Mutating a nanobody against 5-hydroxyisourate hydrolase

Target, 5-hydroxyisourate hydrolase: MKKTASLLMLTTLAFAPAAFSAPAGTLSVHILDQQTGMPPSDVTVTLEKQQQDKWTPIASGKTDHDGRIKSLYPEDQDMQPGVYKVAFKTADYFHGKKLDSFFPEIPVLFTVTRTNEKLHIPLLLSQYGYSTYKGS

Starting nanobody, numbered sequentially along the chain: DVQLVESGGGLVQAGGSLGLSCAASGTTGDYILIGWYRQAPGKQREMVATSLANGKLNYADSAKGRFTISRDNAKNTVYLQMNSLKPEDTAVYYCNYYYDSRDEPSQNYWGQGTQVTVSS

A model of the two together, with the target as the first chain:
């Protein structure tokens, strides 16, 4: 007595999503010393995110030979919308040159409105003044 | 490539005047800062006067009231008018163009300099 039941096993191949490409360079910073016209290296810059009215540490870096941190936000993480603070630790730079600094550090608050928005925060630096703006 | 050419340097007696100019060639569209720096023998290069893209001007204390920075955007040229010159103003004067973007190395352009000599 016949009955072959062919069970068609539909193997759903779970396609793993393509390896997540880290968003390199979502947040960069640059410093120019206006008094010398030269970019300072080895300046520490910290990044914090505002969460529940408190500042949560995200990252820290040092400026390179060109006075830059090309990717201050961790490259393997998405940068979510919110309020952020970079703090340029510029006093040690001037003290290393045997100069005074009016600022113990320079905090810059900014708003991120889109996930992985590409941002650049430049600092034009002097002992007793600074300028910052949304960079290109 | 941006190239900067200074001119107008020379020998002048104390109390005299000189006008420096810096002609820029190549792209200068989105510069952040342009300015004049100087270096006297045995000294570090120092700011004299700067102009930010937003029009803010900055002067060294030694230059205030005597020197004036200005721009002619049509000619892609920045000027330094130097009046009431003193022997202490003797230096090589450098033009500086500063351009910054997130995606490129520092674009900090310098001219080759023009000598200013102020005799007593």
């Amino acid at each position: 007595m016949k009955k072959t039941a062919s069970l068609l096993m539909l193997t759903t191949l779970a396609f793993a999503p393509a390896a997540f490409s880290a968003p390199a360079g979502t947040l960069s910073v640059h410093i120019l010393d206006q008094q010398t016209g030269m970019p300072p290296s080895d300046v520490t810059v910290t990044l914090e995110k505002q969460q529940q009215d408190k500042w949560t540490p995200i990252a820290s870096g040092k400026t390179d030979h060109d006075g830059r941190i090309k990717s201050l936000y961790p490259e393997d993480q998405d940068m979510q919308p919110g309020v952020y603070k970079v703090a340029f630790k510029t006093a040690d730079y001037f003290h290393g040159k045997k100069l005074d600094s009016f600022f113990p550090e320079i905090p810059v608050l900014f708003t991120v409105t889109r996930t992985n928005e590409k941002l650049h925060i430049p600092l034009l630096l002097s002992q007793y003044g600074y300028s910052t703006y949304k960079g290109s | 490539d941006v190239q900067l050419v200074e001119s107008g340097g020379g020998l002048v007696q104390a109390g005299g005047s000189l006008g420096l100019s810096c002609a820029a060639s190549g792209t200068t569209g989105d510069y952040i800062l342009i300015g004049w720096y100087r270096q006297a023998p045995g000294k570090q290069r120092e700011m004299v006067a700067t102009s930010l893209a937003n029009g803010k001007l900055n002067y060294a204390d030694s230059a205030k009231g005597r020197f004036t920075i200005s721009r002619d955007n049509a000619k892609n040229t920045v000027y330094l008018q130097m009046n009431s010159l003193k022997p202490e103003d003797t230096a090589v004067y450098y033009c500086n163009y500063y351009y910054d973007s997130r995606d490129e190395p520092s674009q900090n352009y310098w001219g080759q300099g023009t000598q200013v000599t102020v005799s007593s």

Every structure and outcome here is a computed prediction, and no affinity has been measured.

1. Problem: What happens when the binder's CDR3 takes S101T, R102N and E104D together? Solution: The modelled interface deteriorates, so the starting design remains the current lead. Arg102 hydrogen-bonds to the target's Gly25 and Ser136 and lies against Lys118 and His120, whereas the shorter Asn102 reaches only His120. The backbone hydrogen bonds from positions 101 and 104 to target Arg68 also disappear. The loop seems to loosen, though no single mutation can be blamed.

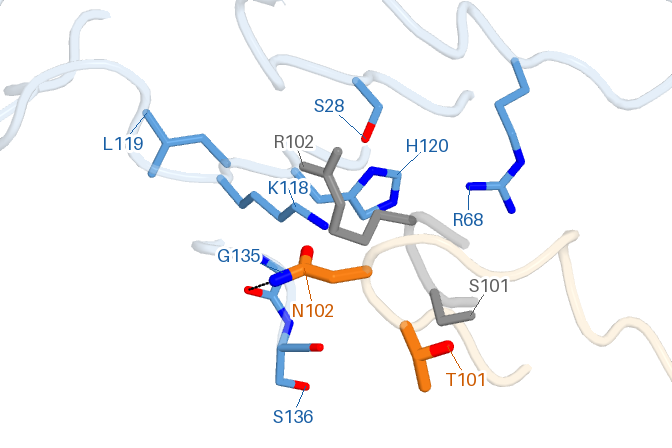
R102N and S101T near target Arg68, Lys118, His120 and Ser136, with old side chains gray, new ones orange and target residues blue. Only one of the repeated predictions is pictured each time, with dashes for its possible hydrogen bonds; the text goes by what most predictions agree on, which may be fewer bonds.

2. Problem: How does R102M fare alone in CDR3? Solution: It is predicted to be harmless but no better, and is not kept. Methionine gives up the hydrogen bond to target Gly25, preserves the backbone pairing with Ser136 and rests along Lys118, Leu119 and His120. Binder Asp103 gains a salt bridge to Lys118. A long, flexible side chain appears to serve here even without a charge.

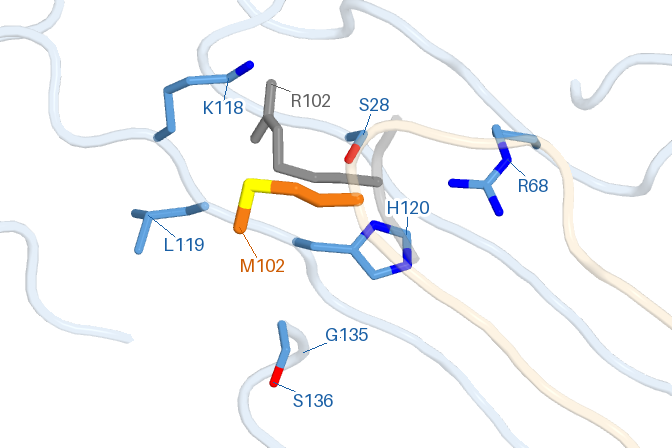
R102M beside target Lys118, Leu119, His120 and Ser136.

3. Problem: What follows from L52F in CDR2 with D100T and S101D in CDR3? Solution: This variant is less likely to bind, by the model, and is dropped. Phe52 meets target Leu124 as leucine does. Asp100, however, forms a salt bridge with target Arg68, hydrogen-bonds to His120 and leans on His30, while Thr100 holds no stable contact. Asp101 loses serine's backbone bond to Arg68. The CDR3 losses are the likelier cause, although this round cannot separate the mutations.

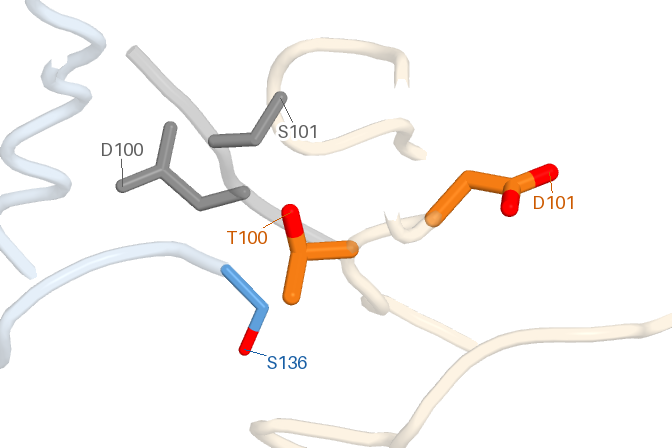
D100T and S101D near target Ser136, with the old binder superimposed on the new pose.

4. Problem: What is the effect of N58D in CDR2 with Y98K and D103E in CDR3? Solution: The set is predicted to be severely damaging and is discarded. The model cannot place this binder reliably, so only the old contacts can be read. Positions 58 and 103 contribute little contact, while Tyr98 hydrogen-bonds to target His30 and covers Leu32. Replacing that ring with a flexible, charged chain is a plausible but unproven culprit.

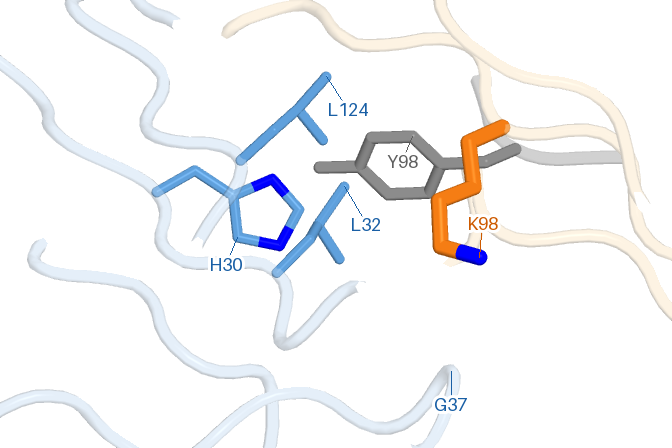
Y98K with target His30, Leu32, Gly37 and Leu124.

5. Problem: How does the binder respond to D100P, D103L and N108Q, all in CDR3? Solution: They are predicted to be tolerated, and the current lead stays. Proline trades aspartate's polar bonds for contact with target Pro122, Leu103 is peripheral, and Gln108 preserves the hydrogen bond to Gly37. Binder Pro105, Gln107 and Leu33 pick up target Arg68, His30 and Leu124 respectively, while binder Met47 and Leu52 lose contacts. This rearrangement may offset the missing aspartate.

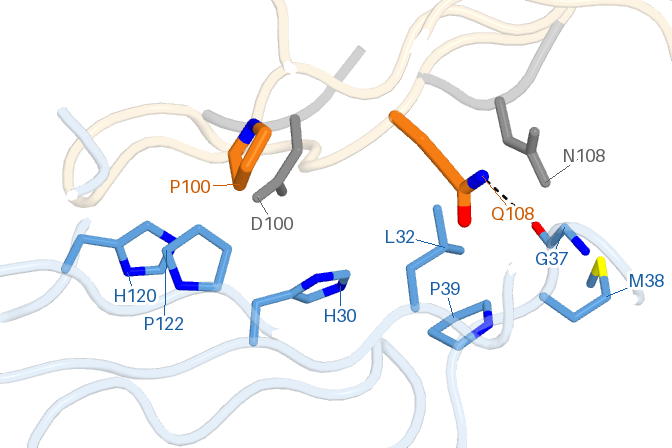
D100P and N108Q near target His30, Gly37, His120 and Pro122.

6. Problem: What does D100E do in CDR3? Solution: The mutation is predicted to be harmful and is left behind. Glutamate hydrogen-bonds to target His30 and His120 and touches Pro122, but lacks aspartate's salt bridge to Arg68. Binder Arg102 also loses its backbone pairing with target Ser136. The charge is unchanged, so the extra methylene probably misplaces the carboxylate and disturbs the loop.

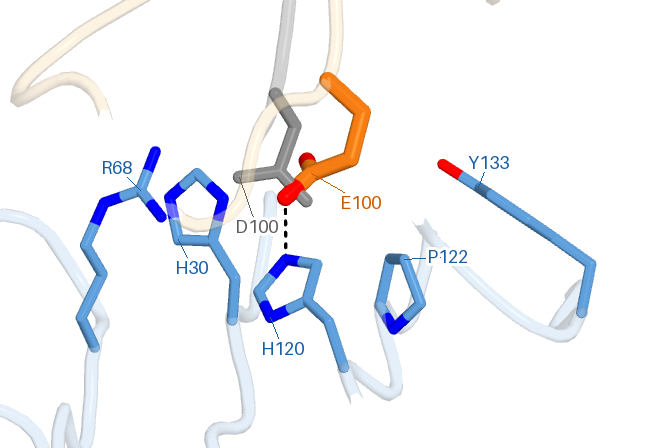
D100E among target His30, Arg68, His120 and Pro122.

7. Problem: What comes of combining N58D in CDR2 with R102Y and N108K in CDR3? Solution: The binder is far less likely to bind, by the model, and the mutations are rejected. No dependable complex emerges. A rigid tyrosine might fit poorly where Arg102 runs along target Lys118 and His120, and lysine might not reproduce the hydrogen bond from Asn108 to target Gly37. Neither idea is tested separately.

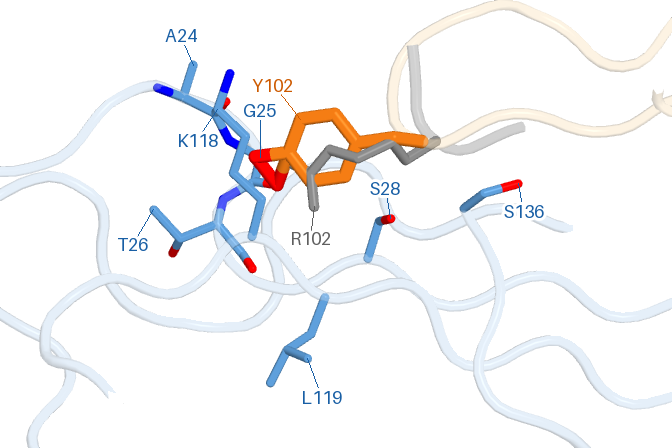
R102Y near target Gly25, Lys118, Leu119 and Ser136.

8. Problem: Where does E104Y in CDR3 leave the design? Solution: The modelled interface holds about level, and the mutation is not adopted. Both residues hydrogen-bond to target Arg68 through their backbone, which probably explains why such different side chains are interchangeable. Binder Ser106 adds a hydrogen bond to Arg68 with no evident benefit.

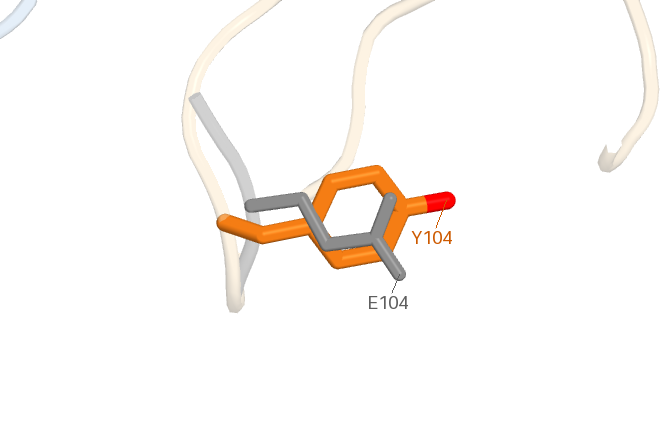
E104Y, with no target residue near enough to be drawn.

9. Problem: What is the result of Y98H in CDR3? Solution: The modelled interface improves, and this variant becomes the current lead. Histidine retains the hydrogen bond to target His30 and the contact with Leu32, though it no longer presses against His30. Binder Thr50 gains a hydrogen bond to target Gln34. A smaller polar ring may let the binder settle more comfortably on this strand.

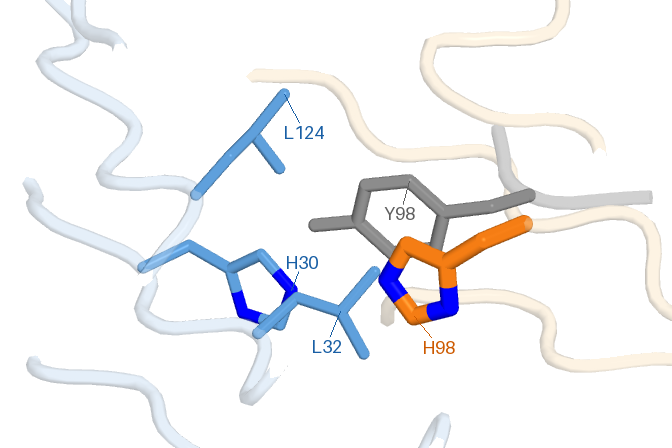
Y98H beside target His30, Leu32 and Leu124.

10. Problem: How do N58D in CDR2 and R102M in CDR3 affect the current lead? Solution: The pair is predicted to be advantageous and is carried forward. Asp58 hydrogen-bonds to target Gln34, as Asn58 does in the His98 design. Met102 removes a positive charge close to target Lys118 and keeps the backbone pairing with Ser136, while binder Asp103 forms a salt bridge to that lysine. Relief of repulsion may help, but R102M alone is neutral in round 2, so credit stays with the pair in this background.

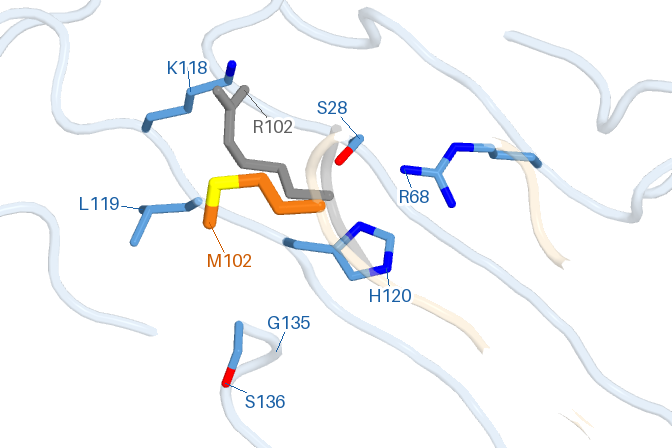
R102M alongside target Arg68, Lys118, His120 and Ser136.

11. Problem: How does the design fare with D100Y in CDR3? Solution: The modelled interface deteriorates sharply, and Asp100 stays. The prediction gives no trustworthy binding arrangement. Tyrosine cannot supply the salt bridge to target Arg68, and its large ring probably crowds the space between His30 and His120 that aspartate occupies.

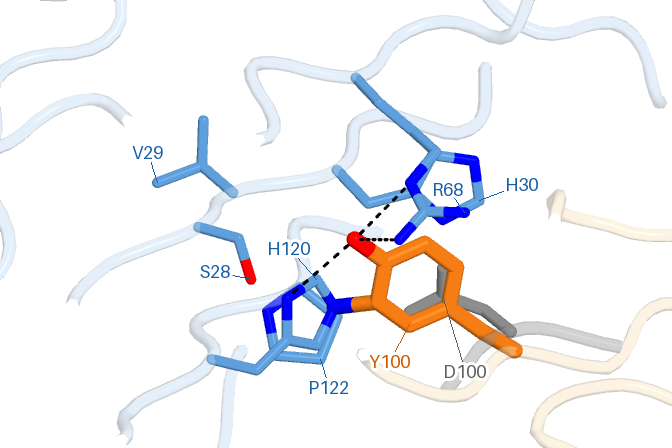
D100Y with target His30, Arg68, His120 and Pro122.

12. Problem: What do N96L and D100R in CDR3 bring? Solution: Together they are predicted to be very harmful, and neither is retained. Again the binder's placement is unresolved. Asn96 only grazes target Gly37, whereas Arg100 would put a long, positive side chain where aspartate pairs with target Arg68. Repulsion and crowding are reasonable suspects, though N96L may contribute.

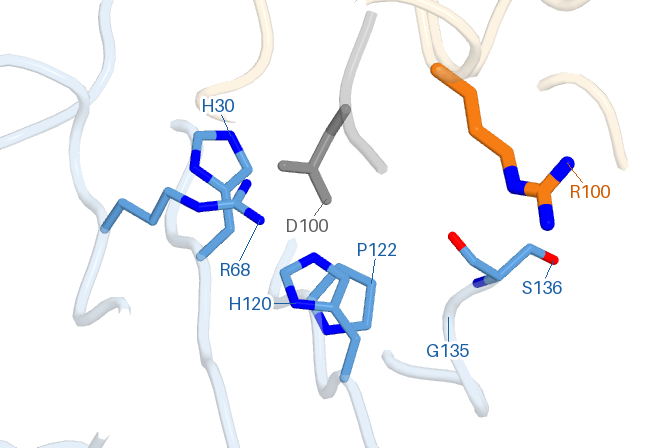
D100R near target His30, Arg68 and His120, with the variant superimposed on the earlier design's pose.

13. Problem: What happens with I34M in CDR1 plus A53I and N54T in CDR2? Solution: The variant is more likely to bind, by the model, and takes over as the current lead. Ile53 and Thr54 both lie against target Tyr133, where their predecessors make no lasting contact. Binder Thr50 and Leu52 also close onto target Gln34. Binder position 34 has no stable target contact before or after. The added nonpolar surface plausibly suits the tyrosine ring, but individual contributions are unknown.

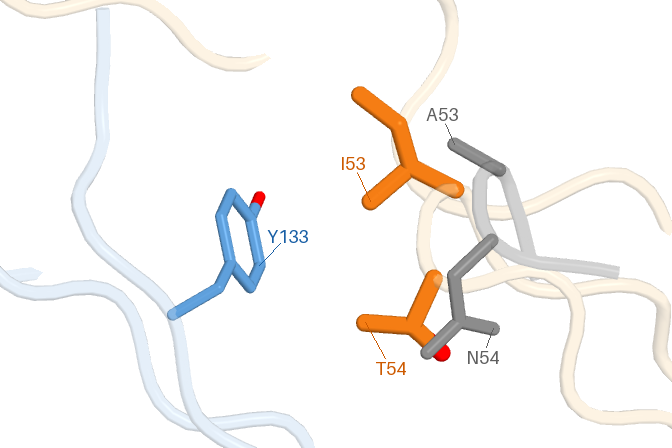
A53I and N54T next to target Tyr133.

14. Problem: What is the consequence of H98L in CDR3? Solution: It is predicted to be highly damaging, so His98 remains. Leucine still touches target Leu32, but loses the hydrogen bond to His30 and the contact with Pro39. Binder Ile32, Leu33 and Thr50 lose packing too, and a new bond from binder Asp100 to target His30 does not compensate. Since tyrosine and histidine both serve here, the site seems to need a ring that can hydrogen-bond.

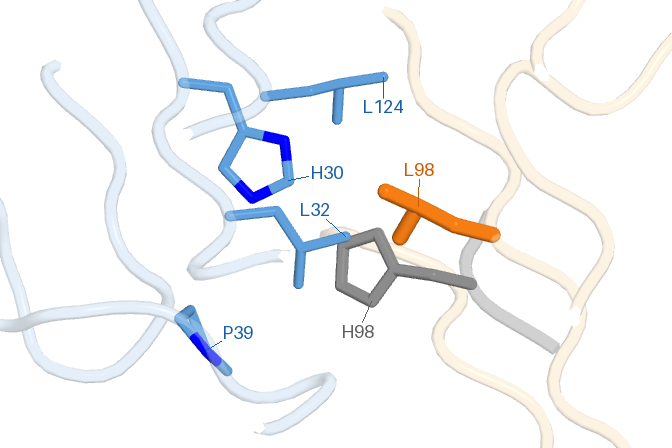
H98L among target His30, Leu32, Pro39 and Leu124.

15. Problem: How does I53F in CDR2 compare with the current lead? Solution: The binder becomes less likely to bind, by the model, and keeps Ile53. Phenylalanine still meets target Tyr133, but binder Thr50 and Leu52 no longer nestle against target Gln34, and binder Leu33 leaves target Leu32. Binder Ser106 gains packing on target His30. The bulkier ring may push neighboring residues away from the surface.

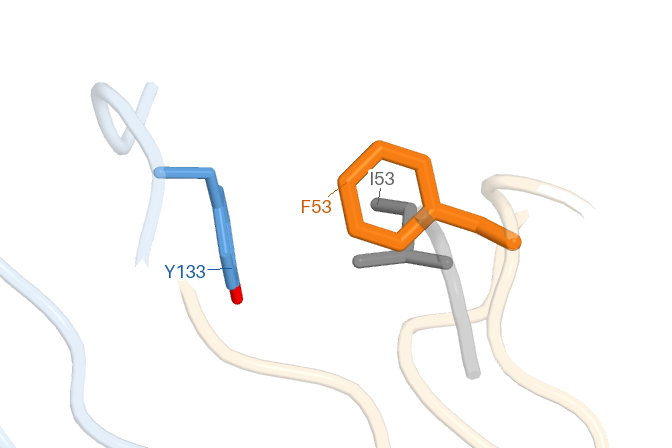
I53F next to target Tyr133.

16. Problem: What results from L52Y in CDR2 with S101D and S106G in CDR3? Solution: The modelled interface deteriorates greatly, and all three are set aside. No credible complex is predicted. In the current lead, Leu52 fits against target Gln34 and Leu124, Ser101 bonds to Arg68 through its backbone, and Ser106 hydrogen-bonds to His30 and Arg68. Added bulk, added charge or the lost hydroxyl could each matter.

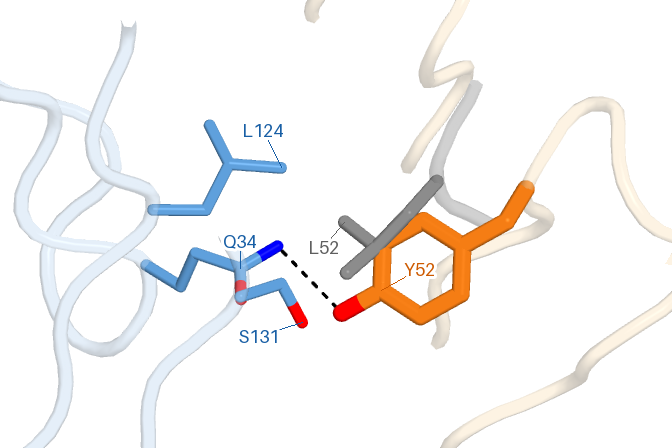
L52Y near target Gln34, Leu124 and Ser131.

17. Problem: What does M102N change in CDR3? Solution: It is predicted to be harmful, and methionine is retained. Asparagine preserves the backbone bonds to target Arg68 and Ser136 and still touches His120, but loses Lys118 and Leu119. This echoes round 1 and suggests that side-chain reach matters in addition to backbone bonding.

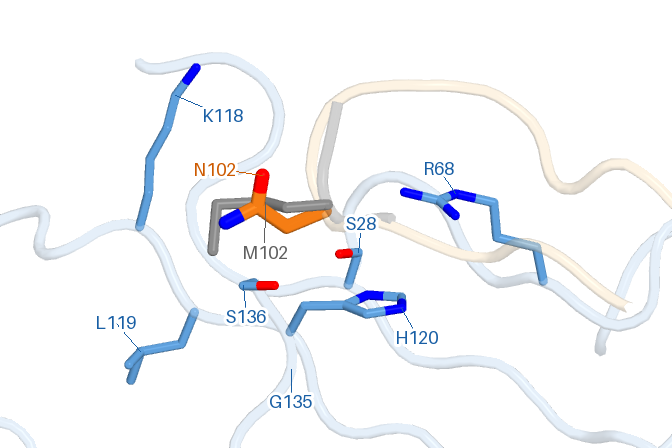
M102N with target Lys118, Leu119, His120 and Ser136.

18. Problem: What is the effect of S106G alone in CDR3? Solution: The modelled interface deteriorates, leaving the current lead unchanged. Serine hydrogen-bonds to target His30 and Arg68, while glycine merely brushes Asp66 and Arg68. Binder His98 gains packing against target His30, but that is not enough. The missing hydroxyl, and perhaps a more flexible loop, would account for the loss.

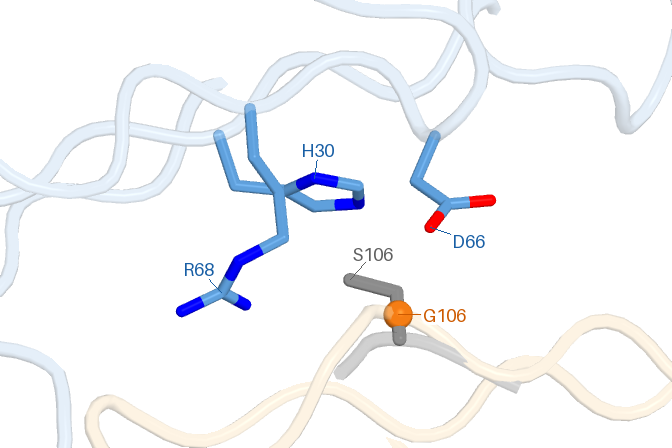
S106G near target His30, Asp66 and Arg68.

The best design comes from round 13 and carries I34M, A53I, N54T, N58D, Y98H and R102M. Its interface is confidently modelled, and it is predicted to be far more likely to bind than the starting nanobody.

Final sequence: DVQLVESGGGLVQAGGSLGLSCAASGTTGDYILMGWYRQAPGKQREMVATSLITGKLDYADSAKGRFTISRDNAKNTVYLQMNSLKPEDTAVYYCNYHYDSMDEPSQNYWGQGTQVTVSS

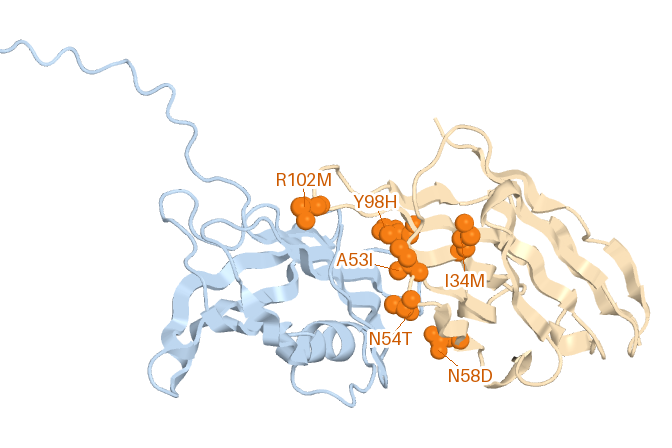
The whole final complex, with the target pale blue, the binder pale orange and side chains that differ from the start shown as orange spheres.

The predictions favor a CDR3 fitted closely to the target's His30, Arg68 and His120. Binder position 98 prefers a hydrogen-bonding ring, with histidine ahead of tyrosine. Position 100 is well served by the short, negative aspartate, and proline is tolerated only in a combination that rearranges the contacts. Position 102 favors a long, flexible side chain such as methionine along target Lys118 and Leu119, and position 106 favors serine's hydroxyl. Position 104 bonds through its backbone and accepts either glutamate or tyrosine.

In CDR2, the favored design has moderately sized side chains, Ile53 and Thr54, against target Tyr133, Leu52 against Leu124, and Thr50 and Asp58 hydrogen-bonding to Gln34. Framework residues Tyr37, Met47 and Trp110, never varied here, cover the target's loop from Gln34 to Met38.

The predictions argue against leucine at binder position 98, longer or bulkier residues at 100, asparagine at 102, glycine at 106 and phenylalanine at 53. Lys98, Arg100, Asp101, Tyr102 and Tyr52 appear only in unfavorable combinations, so they call for caution although their individual effects are unknown.